# Antibody variants against PqqD

The target is coenzyme PQQ synthesis protein D (PqqD) from Breoghania.

Target sequence: MTASTKFVLAGPDVVCEEFDGEFVILDLETGCYFSLNRSASAIWKLLEAGFAPLAIEAALGETIKPLLGSLQDHKLMAPSDEPGNSELDDQARISLGTIENAPTFEVFDDLADLIRADPVHDVDEAAGWPLQKEAIPS

Starting heavy and light variable domains, each numbered sequentially: VH: QVQLVQSGAEVKKPGASVKVSCKASGYNFLEHVMHWVRQAPGQGLEWMGEILPVTGLTKYAPRLQDRVTMTRDTSTSTVYMELSSLRSEDTAVYYCARRGNRDKPMAYWGQGTTVTVSS VL: DVVMTQSPLSLPVTLGQPASISCKSSQSLLHSDGKTRLNWFQQRPGQSPRRLIYELSNRSSGVPDRFSGSGSGTDFTLKISRVEAEDVGVYYCMQNLQAPYTFGQGTRLEIK

Co-folded model of the target and the binder:
């Protein structure tokens, strides 16, 4: 069942960045982006590392089904055909122990036109990521 | 608590460039667009452009597009605005301003940076 | 570009009396999501601007309820029900419907 499977990014247009334990995830196809709180970010990191949802729930002592459903509904992650890791390592267990708030994320669609602009997937450190080739009037 | 702290005042000659910094704290730096707004002495406010720190994507006011560059350094939570080919009419106070939640502009403002362009 | 026009440009007011500032846009500021992309800012002497009102009528946190915004389409009003000494400054309307975002010329509020 999906609770014991490895979850993966839903596609190549889903990109994530982390700042001080909190992720921002972009969907380059829709131009939406998502700001995960610290609790959701800790769970996201373990999902991305290949830990099965069931293993994460067991270590956390709480269900993550609502977050997982939201991630799937927004097409950020999808179950794979591969089994997930059933055992968390010590570092993963410690990271879950710091969760104090319900895992949530906020959806931003107000920059969709900017993010969907002429798709340049190369990243230039001086110009940022992704590289904007043309300004798009809004 | 959100704070935006800008670099100090600058005096420049015409033709030079200036780079103003804005260091952010108290929130996830990647999450919110940073705007730059300037105000010439005795004048109103002029939007210069914006940068989304997570991507580095920018949108500039068309009047300034040829001379302005906005960048960021995620490791220091700092955005930069560089204006080249300075003219006397670029004399102004330059502000960074972070948007609020979705489509709620410029909720937090830096203290301003005075740039004086004189011969 | 969307042109924002304020009136009056100078507004002397007696303490405790109401004040009203008009702002007109060159096109409708109503977004397809039903919200109006009109905002008001206050700049006290020697200070950075401060957002007062967003999305037509919503007060930013910490803004007293004597400030209210209203309007429709292209015609907008900021009202101060009872002017206090701390209200001295310049007031700007601003649209964020489309880039470049634009401000009105400003209205200087002064105490008579």
């Amino acid at each position: 069942m999906t609770a014991s499977t490895k979850f993966v990014l839903a596609g190549p247009d889903v990109v994530c960045e982390e700042f001080d334990g909190e992720f921002v995830i972009l969907d380059l196809e829709t131009g939406c982006y998502f700001s995960l709180n610290r609790s959701a970010s800790a769970i996201w990191k373990l999902l991305e590392a290949g830990f099965a949802p069931l293993a994460i729930e067991a270590a956390l002592g709480e269900t993550i089904k609502p977050l997982l459903g939201s991630l799937q509904d927004h097409k950020l992650m999808a179950p794979s055909d591969e089994p997930g890791n059933s055992e968390l390592d010590d570092q993963a267990r410690i990271s879950l122990g710091t969760i104090e708030n319900a895992p949530t994320f906020e959806v931003f669609d107000d920059l969709a036109d900017l993010i969907r602009a002429d798709p340049v997937h190369d990243v230039d450190e001086a110009a940022g990521w992704p590289l904007q080739k043309e300004a798009i009037p809004s | 608590q959100v704070q935006l702290v800008q670099s100090g005042a600058e005096v420049k000659k015409p033709g030079a460039s200036v780079k103003v910094s804005c260091k952010a704290s108290g929130y996830n730096f990647l999450e919110h667009v940073m705007h730059w707004v300037r105000q010439a002495p005795g004048q109103g406010l002029e939007w210069m452009g914006e940068i989304l720190p997570v991507t580095g994507l920018t949108k500039y006011a068309p009047r300034l597009q040829d001379r302005v560059t906005m960048t960021r350094d995620t490791s220091t939570s700092t955005v930069y605005m560089e204006l080249s080919s300075l003219r006397s009419e670029d004399t102004a106070v330059y502000y960074c301003a972070r948007r609020g939640n979705r489509d709620k502009p410029m909720a937090y403002w830096g203290q301003g940076t005075t740039v004086t362009v004189s011969s | 570009d969307v042109v924002m026009t304020q009136s009056p440009l100078s507004l002397p007011v007696t303490l405790g009396q109401p004040a009203s500032i008009s702002c007109k846009s060159s096109q409708s500021l109503l977004h397809s999501d039903g919200k109006t992309r009109l905002n008001w800012f206050q700049q006290r002497p020697g200070q950075s601007p401060r957002r007062l009102i967003y999305e037509l009528s919503n007060r930013s946190s910490g803004v007293p309820d004597r400030f209210s915004g209203s309007g429709s389409g292209t015609d907008f009003t900021l009202k101060i029900s009872r002017v206090e000494a701390e209200d001295v400054g310049v007031y700007y309307c601003m649209q964020n419907l489309q880039a470049p975002y634009t401000f009105g010329q400003g209205t200087r509020l002064e105490i008579k």

All structures and binding outcomes here are computed from modelled interfaces, not measured.

## The heavy-chain loops around target Phe19 and Phe108

Trial 1 puts arginine in place of heavy Tyr27, which only grazes target Phe19. The prediction is that binding goes down from the starting design. The variant has no reliable pose, so its contacts cannot explain the loss.

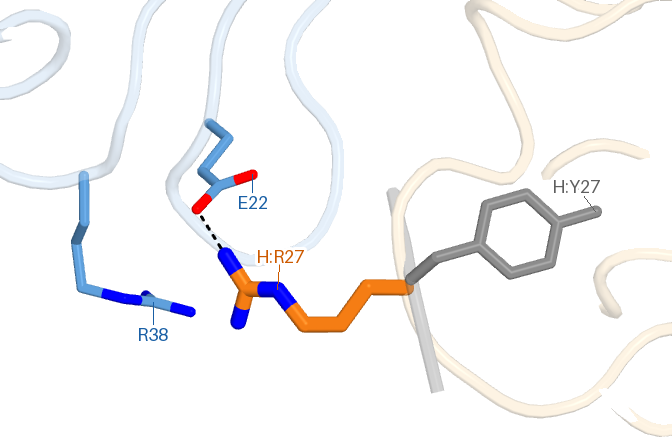
Arginine in place of heavy Tyr27, with target Glu22 and Arg38; close-ups show the old side chain in gray, the new in orange and target residues in blue. Throughout, dashed lines are the polar contacts of just the one model drawn; the text counts only contacts that most of the models share.

Trial 2 tries glycine in place of heavy Arg102, which rests against target Phe108. The modelled interface binds worse. No dependable pose emerges, but glycine presumably gives up that packing and loosens the loop.

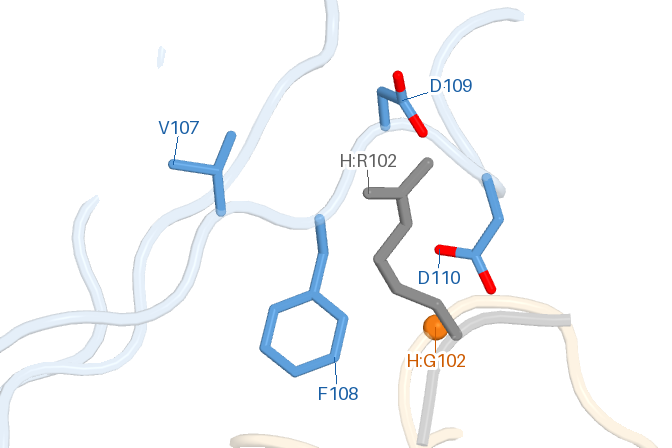
Glycine in place of heavy Arg102, laid onto the earlier pose beside target Val107, Phe108, Asp109 and Asp110.

Trial 3 combines four heavy-chain swaps: lysine in place of Leu30, tyrosine in place of Glu50, leucine in place of Gly56 and aspartate in place of Asn101. Leu30 lies against target Glu17, Glu18, Phe19 and Val24, while the others make little or no steady contact. Together the swaps are predicted to hinder binding severely, and the pose is uncertain. A charge beside Phe19 and Val24 could be costly, but no single swap can be blamed.

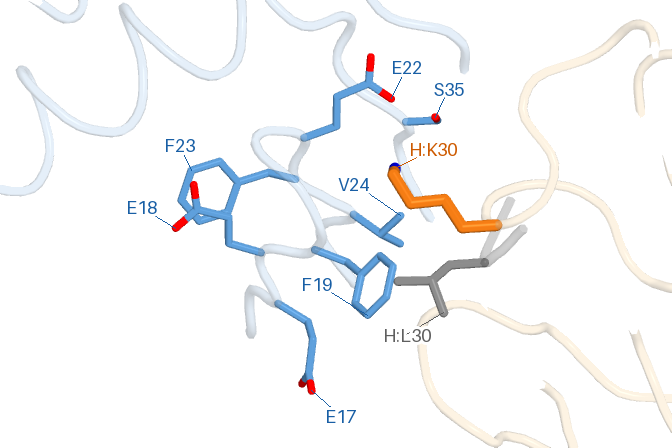
Lysine in place of heavy Leu30, with target Glu17, Glu18, Phe19 and Val24.

Trial 4 puts arginine in place of heavy Glu31. The glutamate hydrogen-bonds to target Ser35 and, through its backbone, to target Tyr33; it also touches target Phe108 and sits near the like-charged Glu106. Relative to the start, the variant is expected to bind about the same. It takes a different pose, with Arg31 against target Leu28 and hydrogen-bonded to the backbone of target Ile115, so it says little about charge reversal at the original site.

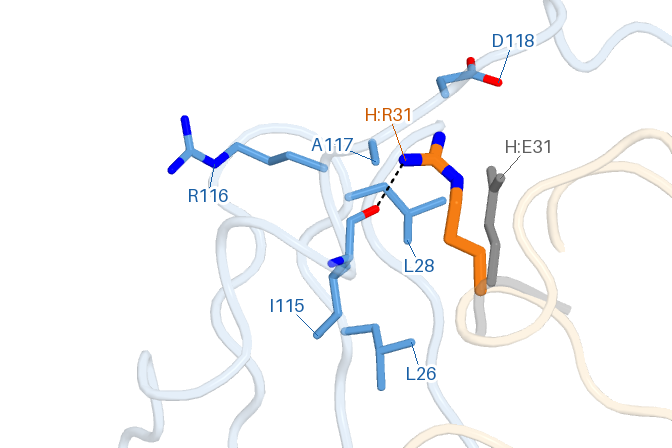
Arginine in place of heavy Glu31, with the old binder laid onto the new pose near target Leu28 and Ile115.

Trial 5 makes four heavy-chain swaps: arginine in place of Asn28, threonine in place of Leu30, valine in place of Glu31 and serine in place of Asn101. The first two old residues share target Phe19, Glu31 meets target Tyr33, Ser35 and Phe108, and Asn101 brushes target Glu106. The variant is predicted to associate about as readily as the start. In a shifted pose, Arg28 forms a salt bridge with target Glu22 and hydrogen bonds nearby, Thr30 keeps Phe19, and Val31 lies against Tyr33 and Phe108. The new polar contacts may only repay the cost of shedding water and losing leucine's packing.

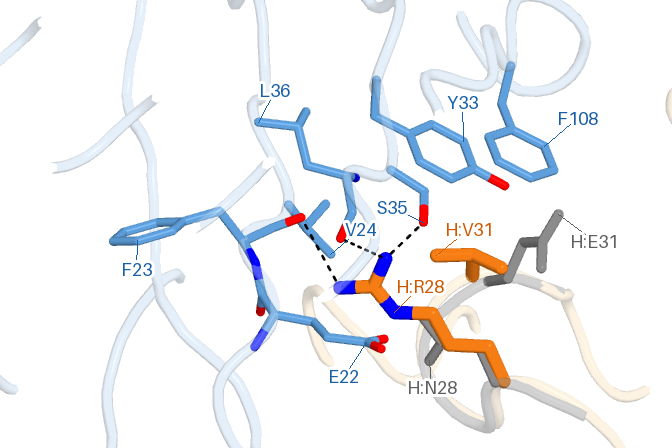
Arginine and valine in place of heavy Asn28 and Glu31, with the old binder laid onto the new pose near target Glu22, Tyr33, Ser35 and Phe108.

Trial 6, still from the start, tries valine in place of heavy Thr55, which contacts target Leu26. The computed call is that binding falls, and no trustworthy pose results. Valine has nearly threonine's shape, so the missing hydroxyl may be what matters.

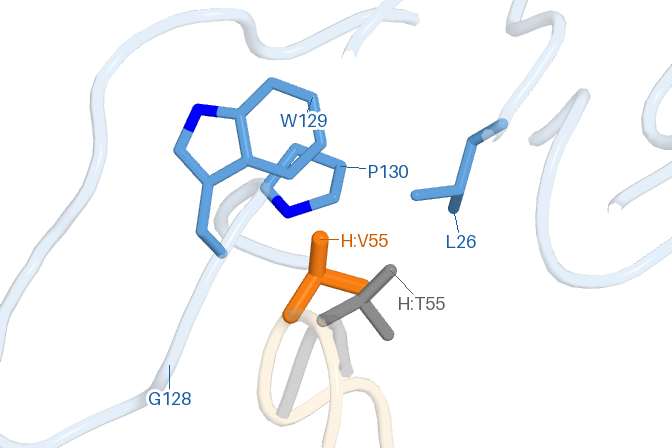
Valine in place of heavy Thr55, laid onto the earlier pose beside target Leu26, Gly128, Trp129 and Pro130.

Trial 7 tests valine alone in place of heavy Glu31, the neighbour of target Tyr33, Ser35, Glu106 and Phe108. The modelled interface binds better, and this becomes the best design so far. Val31 keeps the backbone hydrogen bond to Tyr33 and the contact with Phe108, while a shift in pose brings heavy Leu52 onto Tyr33. Relief of repulsion from Glu106 probably contributes. Arginine also removes the acid without a gain, however, so a compact nonpolar side chain seems to matter too.

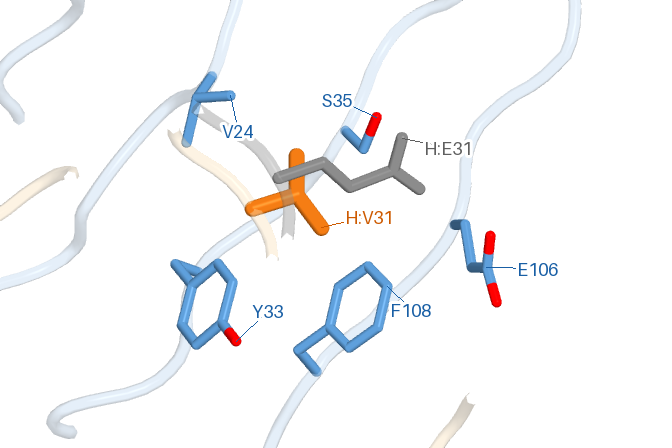
Valine in place of heavy Glu31, with target Tyr33, Ser35, Glu106 and Phe108.

Trial 8 carries Val31 forward and again puts arginine in place of heavy Tyr27, at the fringe of target Phe19. For this binder, the swap is predicted to hinder binding greatly, leaving no reliable pose. Two losses at a position with so little contact suggest that the tyrosine supports its own loop.

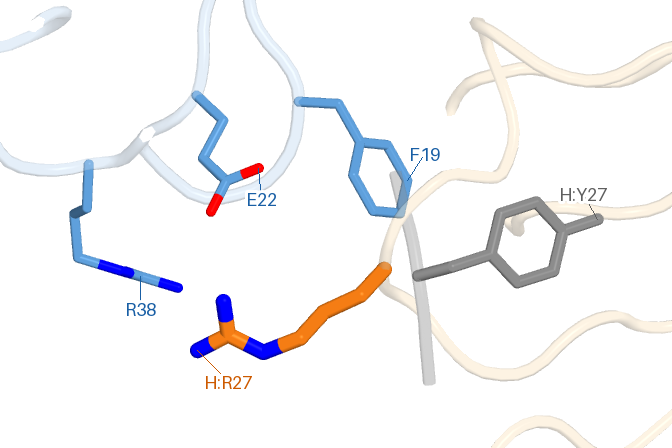
Arginine in place of heavy Tyr27, laid onto the earlier pose beside target Phe19, Glu22 and Arg38.

## The surface around target Val24 and Tyr33

Trial 9 puts leucine in place of heavy Val54, which now rests on target Val24. The variant is expected to bind better than the best design so far, and it takes over. As the pose adjusts, Leu54 keeps Val24 and reaches target Tyr33 and Trp129. The longer side chain plausibly covers more of these aromatic rings.

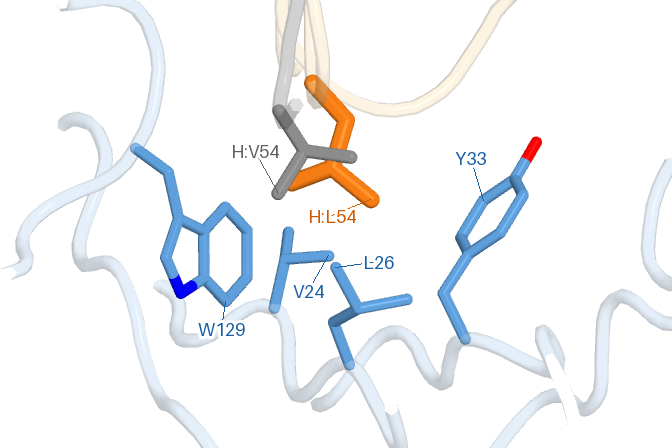
Leucine in place of heavy Val54, with target Val24, Leu26, Tyr33 and Trp129.

Trial 10 tries phenylalanine in place of heavy Asn28, which leans on target Phe19. The variant is predicted to associate far less readily. There is no dependable pose to show why, though the ring may lack room among its present neighbours.

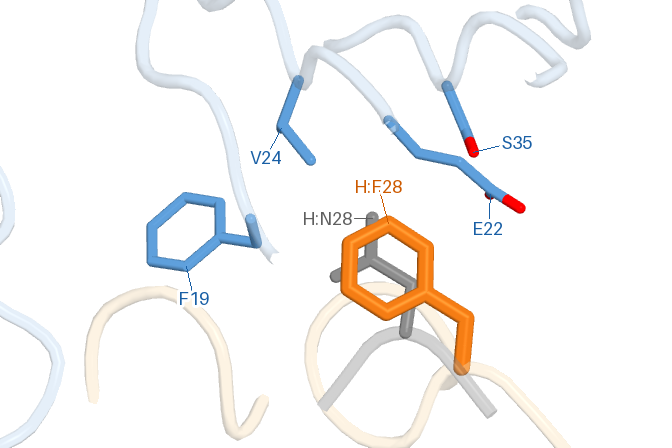
Phenylalanine in place of heavy Asn28, with target Phe19, Glu22, Val24 and Ser35.

## From target Asp110 across to Phe19

Trial 11 puts tyrosine in place of heavy Arg99, which hydrogen-bonds to target Tyr33 and forms a salt bridge with target Asp110. Predicted binding is down. Tyr99 scarcely reaches Asp110, and heavy Arg102 loses its hold on target Val107 and Phe108. New contacts from heavy Val31 and Asn101 apparently cannot make up for this and the lost charge pair.

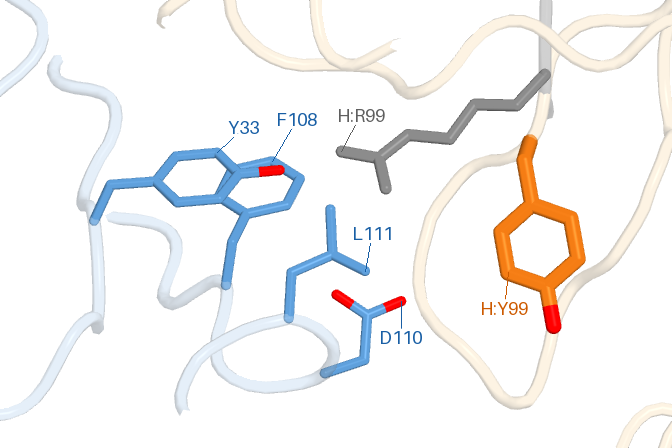
Tyrosine in place of heavy Arg99, with target Tyr33, Phe108, Asp110 and Leu111.

Trial 12 tries tyrosine in place of heavy His32, which sits against target Phe108. The computed interface binds worse. Tyr32 still meets Phe108, but heavy Arg102 no longer does, and heavy Asp103 comes near the like-charged target Asp110. The larger ring may disturb the neighbouring third heavy loop.

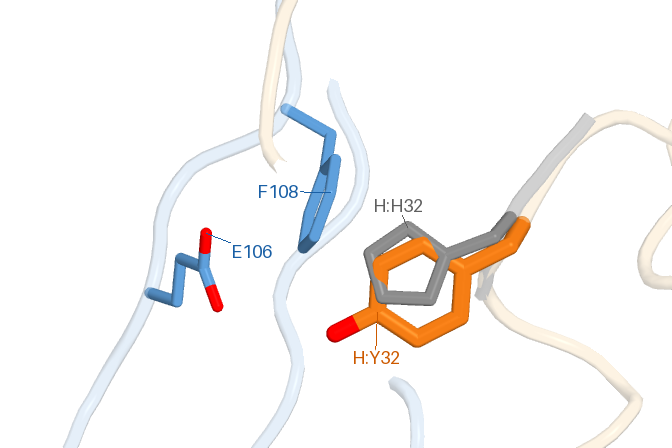
Tyrosine in place of heavy His32, with target Glu106 and Phe108.

Trial 13 puts leucine in place of heavy Asn28, beside target Phe19. The swap is predicted to hinder binding sharply, and the pose is unresolved. Added hydrophobic bulk at this position seems a poor fit for the loop as it stands.

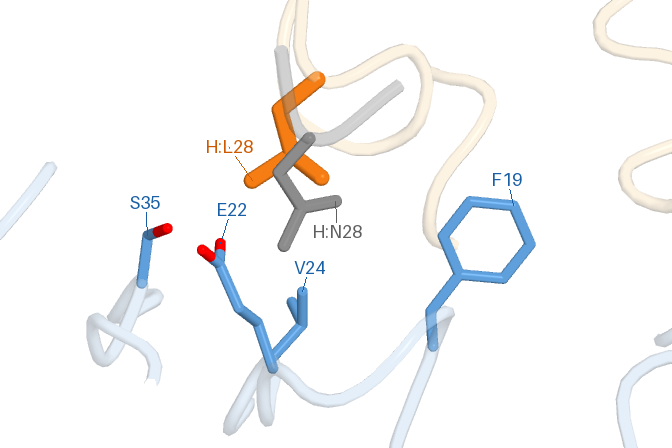
Leucine in place of heavy Asn28, with target Phe19, Glu22, Val24 and Ser35.

Trial 14 returns to glycine in place of heavy Arg102, which now both touches target Phe108 and hydrogen-bonds to the backbone of target Val107. Relative to the best design so far, the variant is expected to bind far worse. It cannot be placed reliably, but lost contacts and a floppier loop would fit both glycine trials.

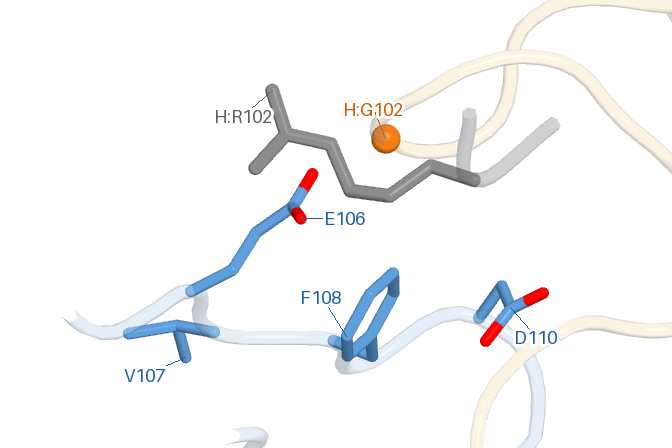
Glycine in place of heavy Arg102, with target Glu106, Val107, Phe108 and Asp110.

## The target's Leu114 helix and the neighbouring heavy loops

Trial 15 tries phenylalanine in place of heavy Leu57, which nestles against target Leu114, Ile115 and Asp118. The variant is predicted to associate less readily. Phe57 retains only Leu114, suggesting that a flat ring follows this helical surface less closely than a branched chain.

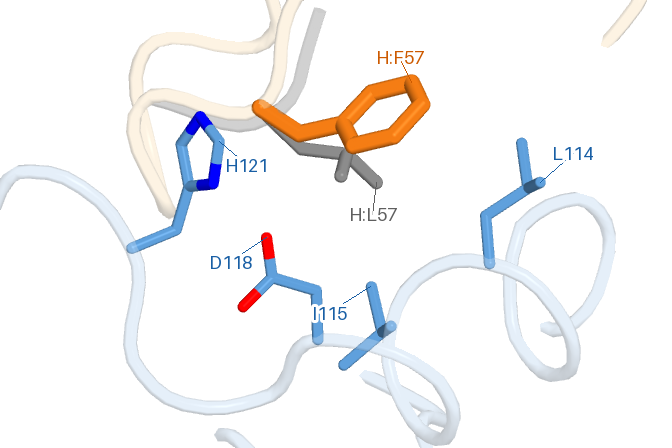
Phenylalanine in place of heavy Leu57, with target Leu114, Ile115, Asp118 and His121.

Trial 16 combines four heavy-chain swaps: phenylalanine in place of Asn28, valine in place of Leu30, valine in place of Leu54 and serine in place of Pro105. Asn28 touches target Phe19, Leu30 touches target Glu17, Phe19 and Val24, and Leu54 touches target Val24, Tyr33 and Trp129. Pro105 has no steady contact. Predicted binding is up, and all four swaps are kept.

In the shifted pose, Phe28 spreads over target Phe19, Glu22, Val24 and Ser35. Both new valines meet Phe19, and Val54 retains Val24 and Trp129. Heavy Val31 adds packing with target Val24 and Tyr33, while heavy Arg99 loses its hydrogen bond to Tyr33. Since Phe28 alone fares so badly, the smaller neighbours may be making room for it, but no swap can take individual credit.

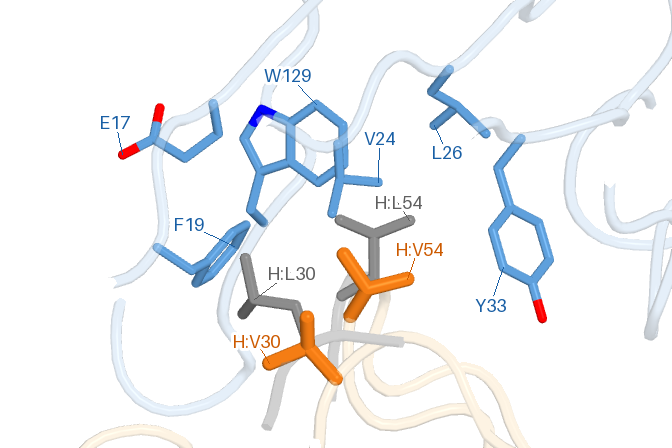
Valines in place of heavy Leu54 and Leu30, with target Phe19, Val24, Tyr33 and Trp129.

Trial 17 puts methionine in place of heavy Glu50, which now lies against target Leu111. The modelled interface binds about the same, so glutamate stays. Met50 makes the same contact, which suggests that charge matters little here.

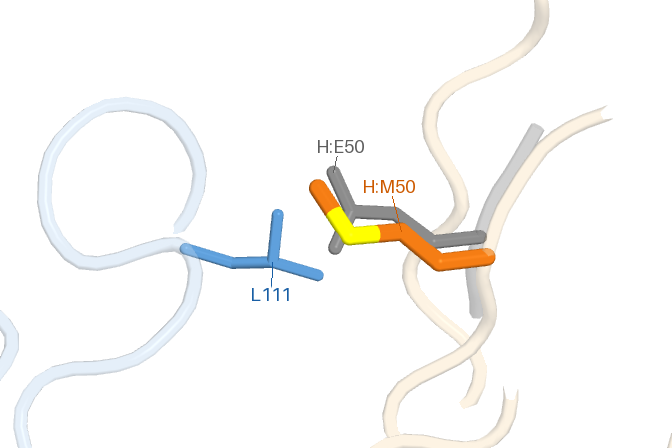
Methionine in place of heavy Glu50, with target Leu111.

## The interface as a whole

The best design overall comes from trial 16 and is predicted to bind far better than the start, with a confidently modelled interface. It differs from the start by heavy Phe28, Val30, Val31 and Ser105, and the light chain is unchanged.

Final sequences: VH: QVQLVQSGAEVKKPGASVKVSCKASGYFFVVHVMHWVRQAPGQGLEWMGEILPVTGLTKYAPRLQDRVTMTRDTSTSTVYMELSSLRSEDTAVYYCARRGNRDKSMAYWGQGTTVTVSS VL: DVVMTQSPLSLPVTLGQPASISCKSSQSLLHSDGKTRLNWFQQRPGQSPRRLIYELSNRSSGVPDRFSGSGSGTDFTLKISRVEAEDVGVYYCMQNLQAPYTFGQGTRLEIK

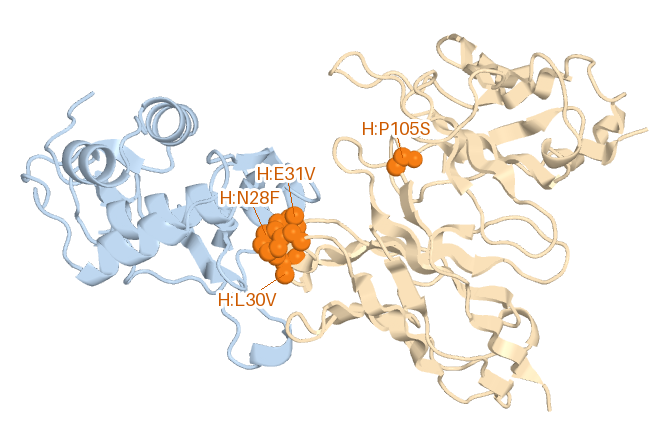
The whole final complex, with the target in pale blue, the binder in pale orange and side chains that differ from the start as orange spheres.

The predictions favor a heavy chain that covers target Phe19, Val24, Tyr33 and Phe108 with nonpolar side chains sized to fit together. Valine at heavy 31 has direct support from a single swap. Phenylalanine at heavy 28 is favored only in company with Val30, Val54 and Ser105; without that set, heavy 54 prefers leucine. Along the target's Leu114 and Ile115, heavy 57 does better with leucine than with phenylalanine.

The target's acidic stretch pairs with positive side chains in the final model: heavy Arg99 with Asp110, heavy Lys104 with Asp109 and heavy Lys59 with Asp113, though neither lysine is varied. The predictions also favor keeping heavy Tyr27, His32, Thr55 and Arg102, even where direct contact is sparse. They weigh against glutamate at heavy 31, glycine at heavy 102, tyrosine at heavy 99, and a large hydrophobic residue added on its own at heavy 28.